Researcher: The target is a winged helix-turn-helix transcriptional regulator from a Caulobacteraceae bacterium, possibly a single domain of it. The binder is a nanobody.
Target sequence: MTIEIDAVLEALAEPTRREIFERIVARPRRVGELAVELPITRSAVSHHVRVLRDAGLVEDFDGAVQAIVDTLPTVRTYFDRLWLEAALGDTWLAQRRTETRDFGL
Starting nanobody sequence: QVQLVESGGGLVQAGGSLRLSCAASRSVDNFNVMGWYRQAPGKQRELVADIYSRGGTNYADSVKGRFTIARDNAKNTAYLQMNSLKPEDTAVYYCNALLKSRSTFLLWGQGTQVTVSS

This is the structural model for those sequences.
Amino acid sequence: MTIEIDAVLEALAEPTRREIFERIVARPRRVGELAVELPITRSAVSHHVRVLRDAGLVEDFDGAVQAIVDTLPTVRTYFDRLWLEAALGDTWLAQRRTETRDFGL
Amino acid sequence: QVQLVESGGGLVQAGGSLRLSCAASRSVDNFNVMGWYRQAPGKQRELVADIYSRGGTNYADSVKGRFTIARDNAKNTAYLQMNSLKPEDTAVYYCNALLKSRSTFLLWGQGTQVTVSS
């Protein structure tokens, strides 16, 4: 499996689209359901869902939209490695990471 | 499309050793980072070891001193030597790589089972 991080970050940068994604993560959603809950048009919801789908964040299943299981863990892995890479060259960030481990995170 | 090809998993008795390999399916520029994650049934996928193109390494606390990661940049291949294996090391081991080109790609292998019997 391959994830394009640029596409994911761009898709989640817009607040309304991020809200739509968060609702889909909680459970599968139909576009019409989301349009009732949000202060935007059905066509705007459809556009946001298409952007999420093209980024590999969601997929269609049985007339609803559901999150793709492996995409969020993969995005988490990207940020974990970014943190580790910065920590190898920055003693302040290395110290912060060690303190977080001491709290059990 | 680039794929990661894993090998070296299997069944081993506690105290034994295994060596995992992970290679790119075709020639690419060097991966920025290569490494392994593992997932036991009912648990979250966790980092085991990373190795950077500049040679830096990182290990999970649970494997330090027992596992060693190395890479051959010319072949875009990473190796995980796993010594003093414990039943707690039983998991599916996934190769992972980060490729920075015009875009940033994160790649996963399909996983290889490691089973450590007591």
Where on the target does it sit?

Modeller: On an edge strand and the helices beside it. The strand is Met1 to Glu4, running into Ile5 and Asp6; the main helix offers Thr74, Thr77, Tyr78, Arg81, Leu84 and Glu85. Both chains are numbered sequentially. In the starting model, CDR3 lies along the strand through backbone hydrogen bonds, while binder Asp50 forms a salt bridge with target Arg81. All the structures and binding effects here are computed, not measured.

Researcher: Take the first variant: Y52S in CDR2, with N96D, A97P and F105V in CDR3. Where does it stand relative to the starting design in binding the target?

Modeller: Far behind, by prediction, so the starting design remains the reference. Tyr52 originally packs against target Glu85 and Leu88, Asn96 hydrogen-bonds to Arg81, and Phe105 covers Thr2 and Glu4. The variant yields no reliable bound model, so its new contacts can't be read. Losing the broad Tyr52 ring may contribute, but four mutations arrive together.

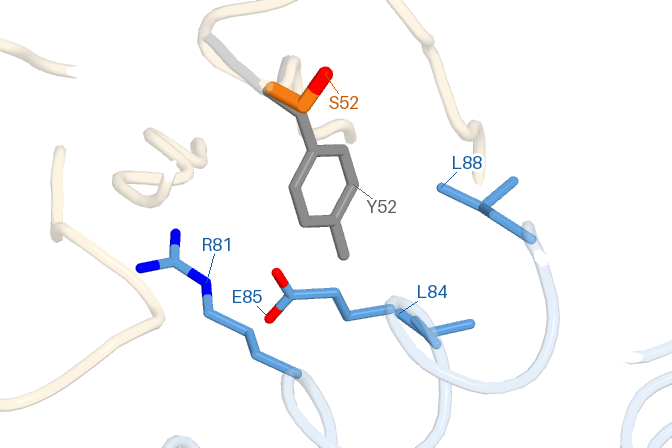
Y52S near target Arg81, Leu84, Glu85 and Leu88, laid onto the earlier design's pose, with the old side chain gray, the new one orange and the target residues blue. Dashes in these pictures mark polar contacts in a single prediction; only those that persist from model to model count as bonds in the text.

Researcher: Does combining D50Y in CDR2 with N96G, L106Y and L107I in CDR3 leave binding intact?

Modeller: No, the predictions have it badly impaired, and the starting design stays in place. Asp50 gives up its salt bridge with target Arg81, and Asn96 its hydrogen bond to the same residue. Leu106 had been packing on Thr74, Thr77 and Tyr78, and Leu107 on Thr2. No dependable pose shows what replaces them. Tyrosine has no negative charge to offer Arg81, a plausible part of the problem.

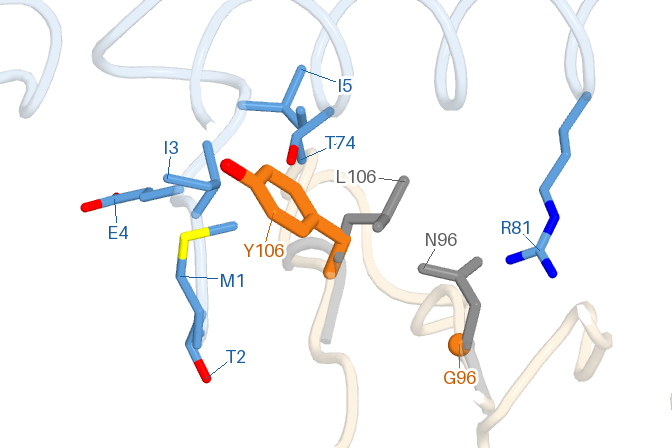
L106Y and N96G near target Met1, Thr2, Ile3, Glu4, Ile5, Thr74 and Arg81, laid onto the earlier design's pose.

Researcher: Should I prioritize F105L with L107N, both in CDR3, when choosing which binders to make?

Modeller: No, deprioritize the pair; predicted binding falls sharply, and neither mutation is kept. In the starting design Phe105 packs on target Thr2 and Glu4, and Leu107 on Thr2. The model can't place the variant convincingly. Leucine lacks the aromatic ring of Phe105, and asparagine is more polar than Leu107; either change could hurt, and the pair doesn't separate them.

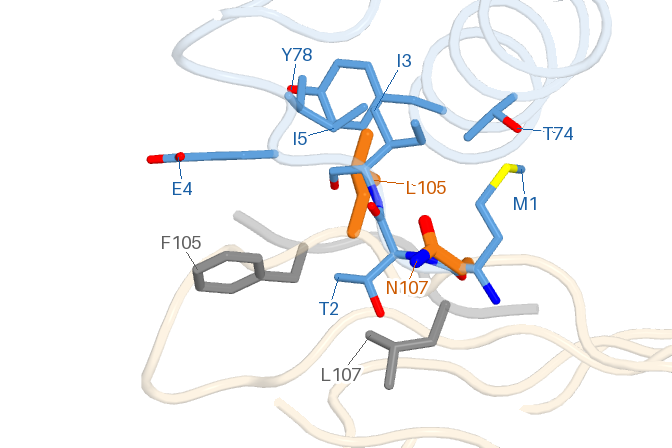
F105L and L107N near target Met1, Thr2, Ile3, Glu4, Ile5, Thr74 and Tyr78, laid onto the earlier design's pose.

Researcher: The next variant changes four CDR3 positions: N96E, F105M, L106M and L107F. How does it compare with the best design so far?

Modeller: It is predicted to be far behind, leaving the starting design as the reference. The original side chains hydrogen-bond to target Arg81 through Asn96, cover Thr2 and Glu4 through Phe105, pack on the helix through Leu106 and touch Thr2 through Leu107. The replacement pose is too uncertain to interpret. A negative Glu96 might seem welcome near Arg81, so charge alone doesn't explain this result.

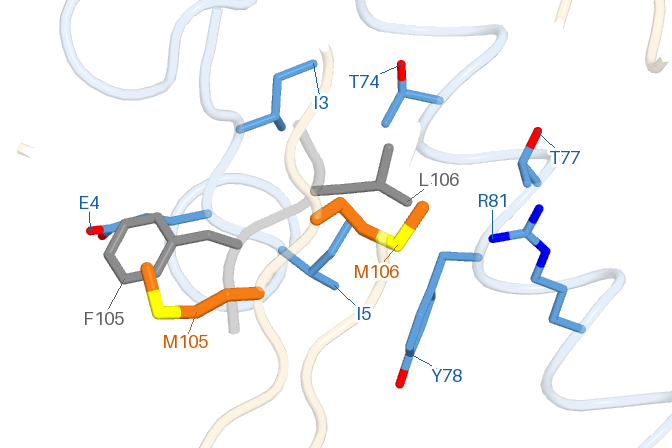
L106M and F105M near target Ile3, Glu4, Ile5, Thr74, Thr77, Tyr78 and Arg81.

Researcher: Does R54H in CDR2, together with T104Y in CDR3, leave binding intact?

Modeller: No, it strongly impairs predicted binding, and the starting design carries on. Arg54 has no lasting contact with the target. Thr104 matters more visibly: its backbone hydrogen-bonds with Ile5 and Asp6, while its side chain packs on Ile5 and Tyr78. No trustworthy arrangement emerges for the variant. Tyrosine is much larger than threonine and may not fit, though R54H is present too.

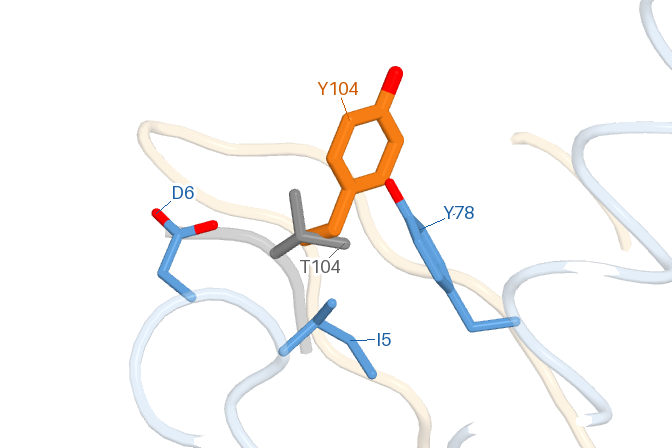
T104Y near target Ile5, Asp6 and Tyr78.

Researcher: Should I prioritize D50H and R54Y in CDR2, with A97T in CDR3?

Modeller: No, set it aside; binding is expected to drop steeply, so the starting design is unchanged. Asp50 again loses its role as the acidic partner of target Arg81. Arg54 had no steady contact to lose, and Ala97 only grazed Arg81. The new interface can't be modelled with confidence. Histidine can't supply aspartate's negative charge, which is a likely weakness but not an isolated cause.

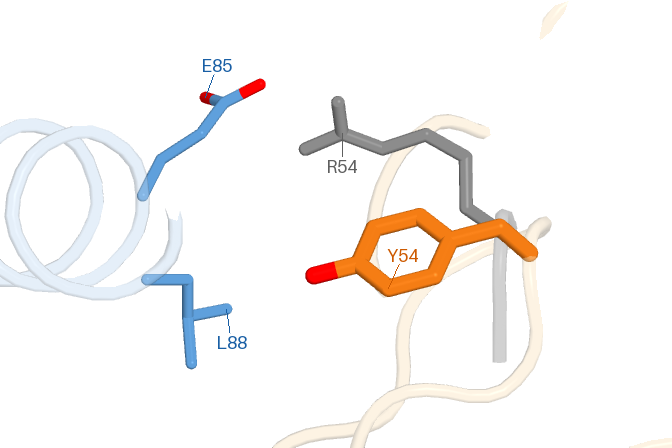
R54Y near target Glu85 and Leu88, laid onto the earlier design's pose.

Researcher: Where does the variant with D50F and Y52N in CDR2, plus R102I and S103G in CDR3, stand?

Modeller: Far behind the best design so far, according to the predictions, and nothing carries forward. Asp50 had bridged to target Arg81, Tyr52 had packed on Glu85 and Leu88, and Ser103 had hydrogen-bonded to Glu4. Arg102 made only slight contact with Asp6. The model finds no solid pose for the replacements. Phenylalanine removes the charge facing Arg81, probably one handicap among several.

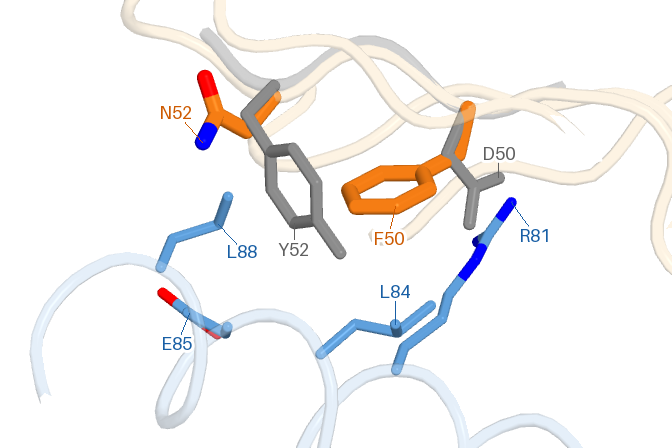
Y52N and D50F near target Arg81, Leu84, Glu85 and Leu88, laid onto the earlier design's pose.

Researcher: Does G35D in CDR1, with D50Y in CDR2 and L106R in CDR3, leave binding intact?

Modeller: No, predicted binding is much weaker; the starting design holds its place. Gly35 originally comes only marginally close to target Arg81, Asp50 pairs with that arginine, and Leu106 packs on Thr74, Thr77 and Tyr78. What the variant does instead remains unresolved. A charged Arg106 is probably a poor substitute for leucine in this packed spot, but the other two mutations may matter as well.

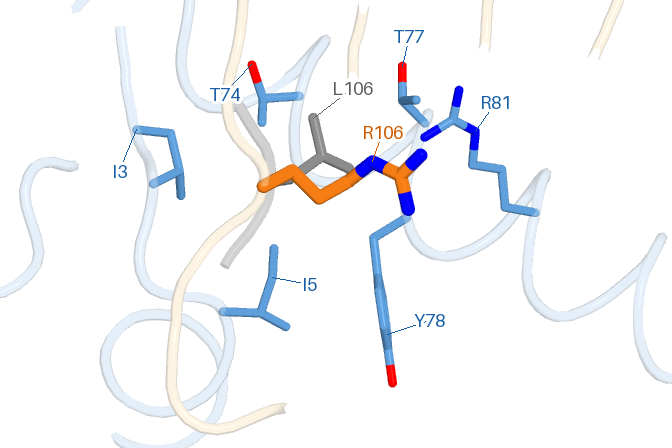
L106R near target Ile3, Ile5, Thr74, Thr77, Tyr78 and Arg81, laid onto the earlier design's pose.

Researcher: Should I prioritize V33I in CDR1, with S103P and F105L in CDR3?

Modeller: No, give it low priority: a large loss of binding is predicted, and the starting design stays. Val33 packs on target Arg81, Ser103 hydrogen-bonds to Glu4, and Phe105 covers Thr2 and Glu4. The variant's own contacts can't be assigned reliably. Proline lacks the serine hydroxyl, so the side-chain hydrogen bond to Glu4 can't survive; that may be part of the loss.

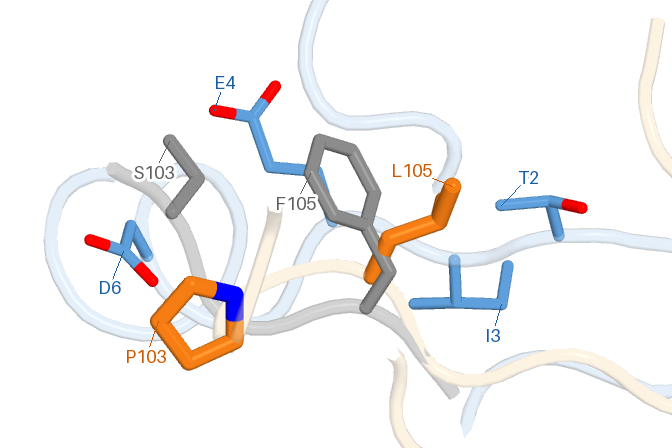
F105L and S103P near target Thr2, Ile3, Glu4 and Asp6, laid onto the earlier design's pose.

Researcher: Now M34Y in CDR1, N58Y in CDR2 and S103R in CDR3. Where does this variant stand?

Modeller: Ahead of the reference, by prediction, so all three mutations carry forward. Tyr34 touches target Arg81 as lightly as Met34 did, and Tyr58 packs on Leu84 as Asn58 did. The visible change is at 103: serine's hydrogen bond to Glu4 gives way to arginine salt bridges with Glu4 and Glu10, plus packing on Asp6. Positive charge in this acidic patch likely helps, though the mutations aren't tested singly.

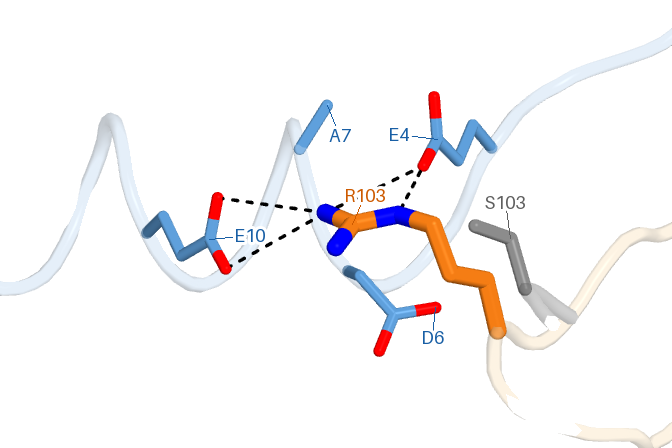
S103R near target Glu4, Asp6, Ala7 and Glu10.

Researcher: From that design, does adding N32E in CDR1, with L98Q, T104I and F105Y in CDR3, leave binding intact?

Modeller: Yes, and the predicted improvement is large; all four join the best design so far. Residue 32 has no steady target contact before or after. Leu98 packed on target Tyr78, whereas Gln98 hydrogen-bonds to Arg81. Ile104 keeps the contacts of Thr104 with Ile5, Asp6 and Tyr78, and Tyr105 still covers Thr2 and Glu4. The polar Gln98 probably suits Arg81 better than leucine, but the gain belongs to the group.

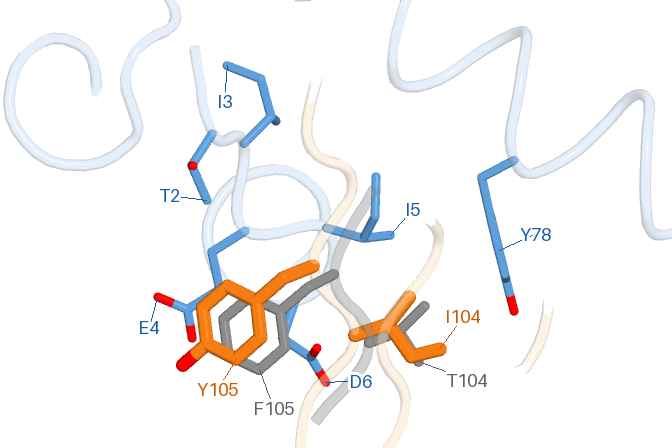
T104I and F105Y near target Thr2, Ile3, Glu4, Ile5, Asp6 and Tyr78.

Researcher: Should I prioritize R102N with L106F, both in CDR3?

Modeller: No, deprioritize them; predicted binding falls heavily, and neither is kept. Phe106 retains the backbone hydrogen bonds with target Ile3 and the packing on Ile5, Thr74, Thr77 and Tyr78. Asn102 loses a faint contact with Asp6, and elsewhere Ile104 no longer packs on Tyr78, nor Trp108 on Met1. Phenylalanine's bulk may disturb its neighbors, yet these contacts don't fully account for so large a drop.

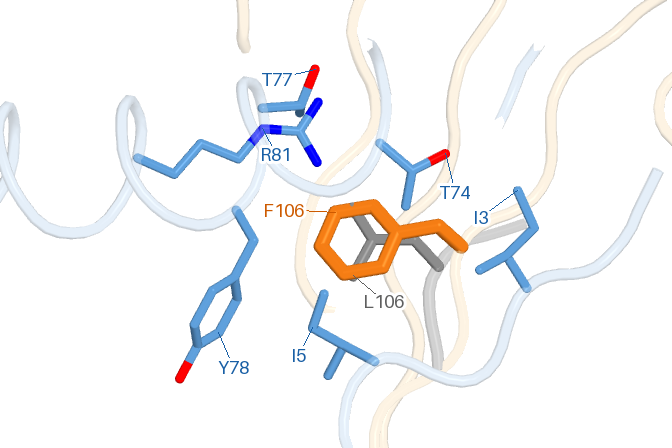
L106F near target Ile3, Ile5, Thr74, Thr77, Tyr78 and Arg81.

Researcher: What about undoing several mutations at once: Y58N in CDR2, with Q98L, R103S and I104T in CDR3? How does that variant rank?

Modeller: Far behind the best design so far, in the predictions, so the existing residues stay. Asn58 loses the packing of Tyr58 on target Leu84 and Leu88. Leu98 drops the hydrogen bond to Arg81, and Ser103 replaces salt bridges to Glu4 and Glu10 with hydrogen bonds to Glu4 and Asp6. Thr104 keeps the contacts of Ile104. Losing the positive charge at 103 is one likely cost, not separable from the others.

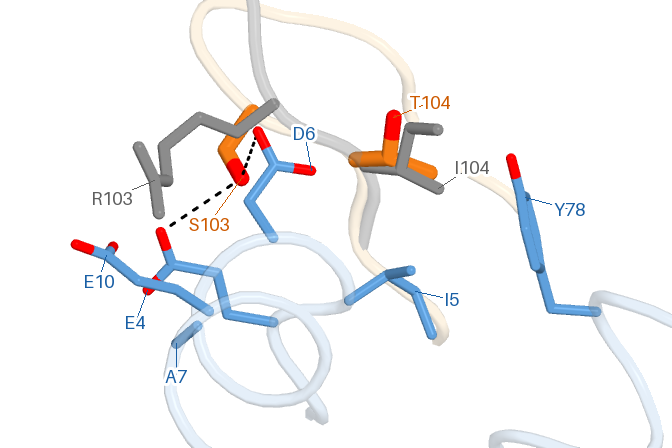
I104T and R103S near target Glu4, Ile5, Asp6, Ala7, Glu10 and Tyr78.

Researcher: Does Y58V in CDR2, with L107V in CDR3, leave binding intact?

Modeller: Yes, and it improves it, by prediction; both valines carry forward. Val58 still packs on target Leu84 but gives up Leu88, while Val107 keeps the contact of Leu107 with Thr2. Both positions remain nonpolar or largely so, which seems compatible with the site. The listed contacts don't explain why the variant gains, or which valine is responsible.

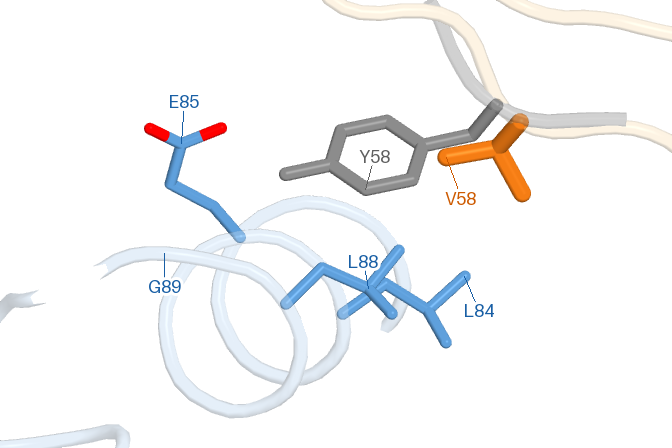
Y58V near target Leu84, Glu85, Leu88 and Gly89.

Researcher: Should I prioritize V33I in CDR1 with R102K in CDR3?

Modeller: No, pass over it; binding is predicted to be plainly worse, and the best design so far is unchanged. Ile33 still packs on target Arg81, and Lys102 touches Asp6 as faintly as Arg102 did. Farther off, Trp108 leaves Met1 for Asp70 and Pro73, and Arg45 also reaches Pro73. The slightly larger Ile33 might contribute to this shift, but the contacts don't settle the cause.

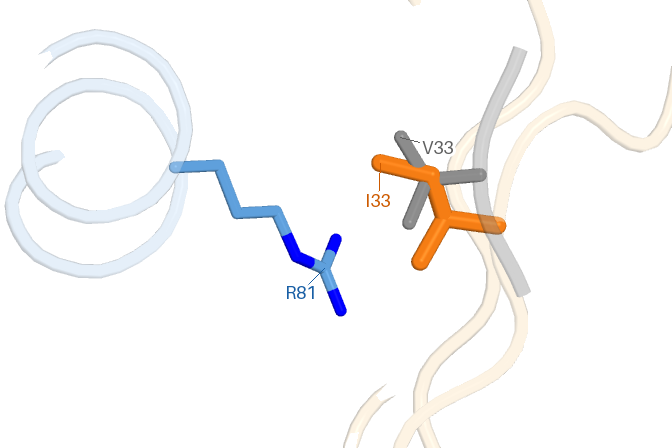
V33I near target Arg81.

Researcher: Where does V58Y in CDR2, combined with S101G in CDR3, stand relative to the best design so far?

Modeller: About level, by prediction, so the best design so far keeps Val58 and Ser101. Tyr58 packs on target Leu88, where Val58 packs on Leu84. Neither Ser101 nor Gly101 has a steady target contact. Either side chain at 58 apparently finds a nonpolar surface here, which may be why little changes, although S101G could mask a small effect.

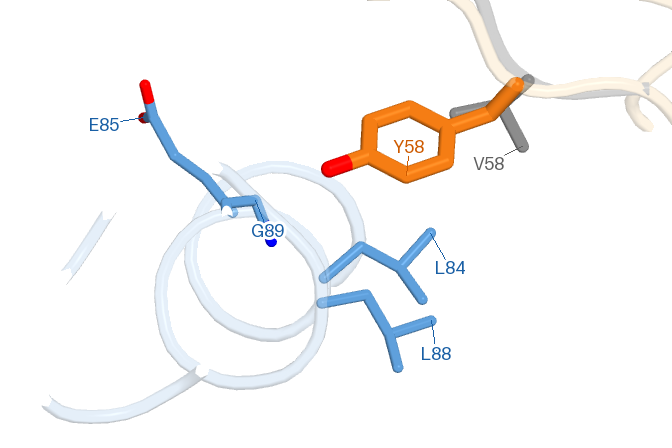
V58Y near target Leu84, Glu85, Leu88 and Gly89.

Researcher: Does a CDR3 variant with Q98N, I104P, Y105F and L106R leave binding intact?

Modeller: No, it is predicted to impair binding severely, and none of the four is adopted. Gln98 had hydrogen-bonded to target Arg81, Ile104 had backbone bonds with Ile5 and Asp6, Tyr105 had packed on Thr2 and Glu4, and Leu106 on the helix. The altered loop has no clear modelled position. Proline restricts the backbone, a likely liability at 104, but the blame can't be divided.

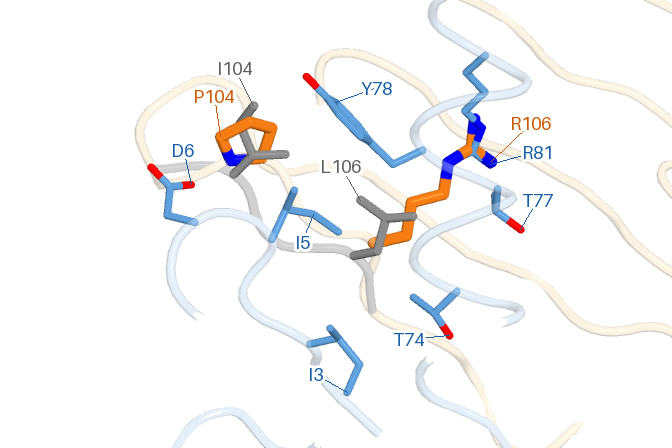
L106R and I104P near target Ile3, Ile5, Asp6, Thr74, Thr77, Tyr78 and Arg81, laid onto the earlier design's pose.

Researcher: Should I prioritize Y52K in CDR2, with Y105F, L106A and V107P in CDR3?

Modeller: No, leave it low on the list; predicted binding falls far below the best design so far, which stands. Tyr52 had packed on target Glu85, Tyr105 on Thr2 and Glu4, Leu106 on Ile5, Thr74, Thr77 and Tyr78, and Val107 on Thr2. The variant's binding mode is left undetermined. Alanine is much smaller than leucine and probably fills the helix-facing space poorly, though it isn't tested alone.

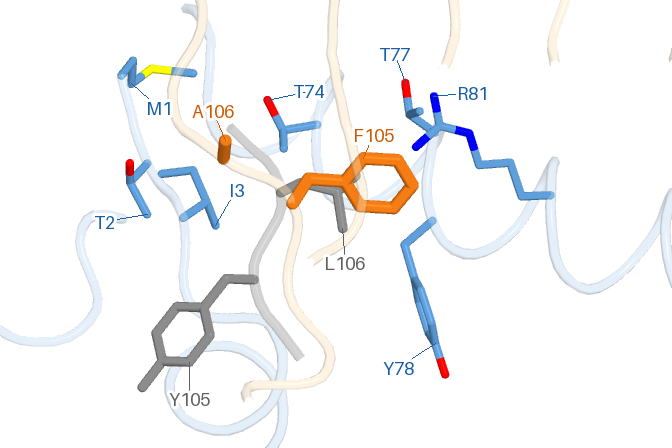
L106A and Y105F near target Met1, Thr2, Ile3, Thr74, Thr77, Tyr78 and Arg81, laid onto the earlier design's pose.

Researcher: Which design finishes best, and what should I learn from it?

Modeller: The best overall is the one carrying N32E, M34Y, N58V, L98Q, S103R, T104I, F105Y and L107V. It is predicted to bind far better than the start, with a confidently modelled interface.
Final nanobody sequence: QVQLVESGGGLVQAGGSLRLSCAASRSVDNFEVYGWYRQAPGKQRELVADIYSRGGTVYADSVKGRFTIARDNAKNTAYLQMNSLKPEDTAVYYCNAQLKSRRIYLVWGQGTQVTVSS

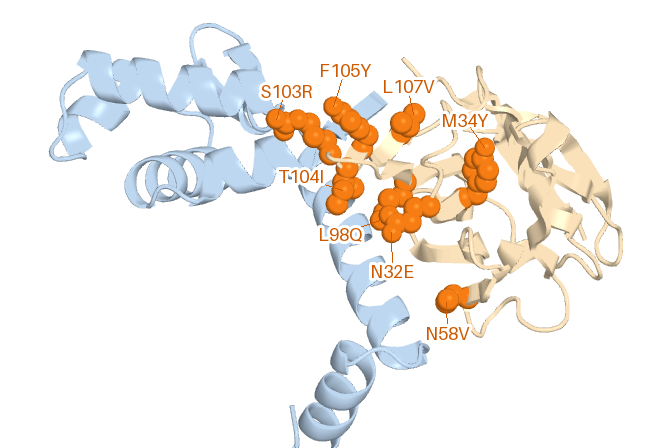
The whole final complex, with the target pale blue, the binder pale orange and the side chains that differ from the start shown as orange spheres.

Researcher: So what does this target want from a binder?

Modeller: The predictions favor a CDR3 that lines up with the target's edge strand and sends compact nonpolar side chains toward its helix. Leu106 looks central: Tyr, Met, Arg, Phe and Ala all appear in losing variants, always with companions. Position 104 wants a side chain that fits between Ile5 and Tyr78 without disturbing the backbone bonds; Ile is in the best design, while Tyr and Pro appear only in large losses.

Around target Arg81, keep Asp50 for its negative charge, Asn96 for its hydrogen bond, and Gln98. Uncharged or aromatic replacements at 50 always accompany failure. Near Glu4, favor a positive charge at 103, since arginine arrives with a gain and its removal with a loss. Keep an aromatic residue at 105 over Thr2 and Glu4, and Tyr52 beside Glu85.

Some positions are less clear. Position 107 seems to suit valine, but Ile, Phe, Asn and Pro all sit in losing combinations, so being nonpolar isn't enough. Position 58 tolerates either Val or Tyr. Val33 is safer than Ile, and changes at Arg102 have yet to help. Because most mutations were tested in groups, treat these as preferences of the model; whether any of these designs really binds remains unknown.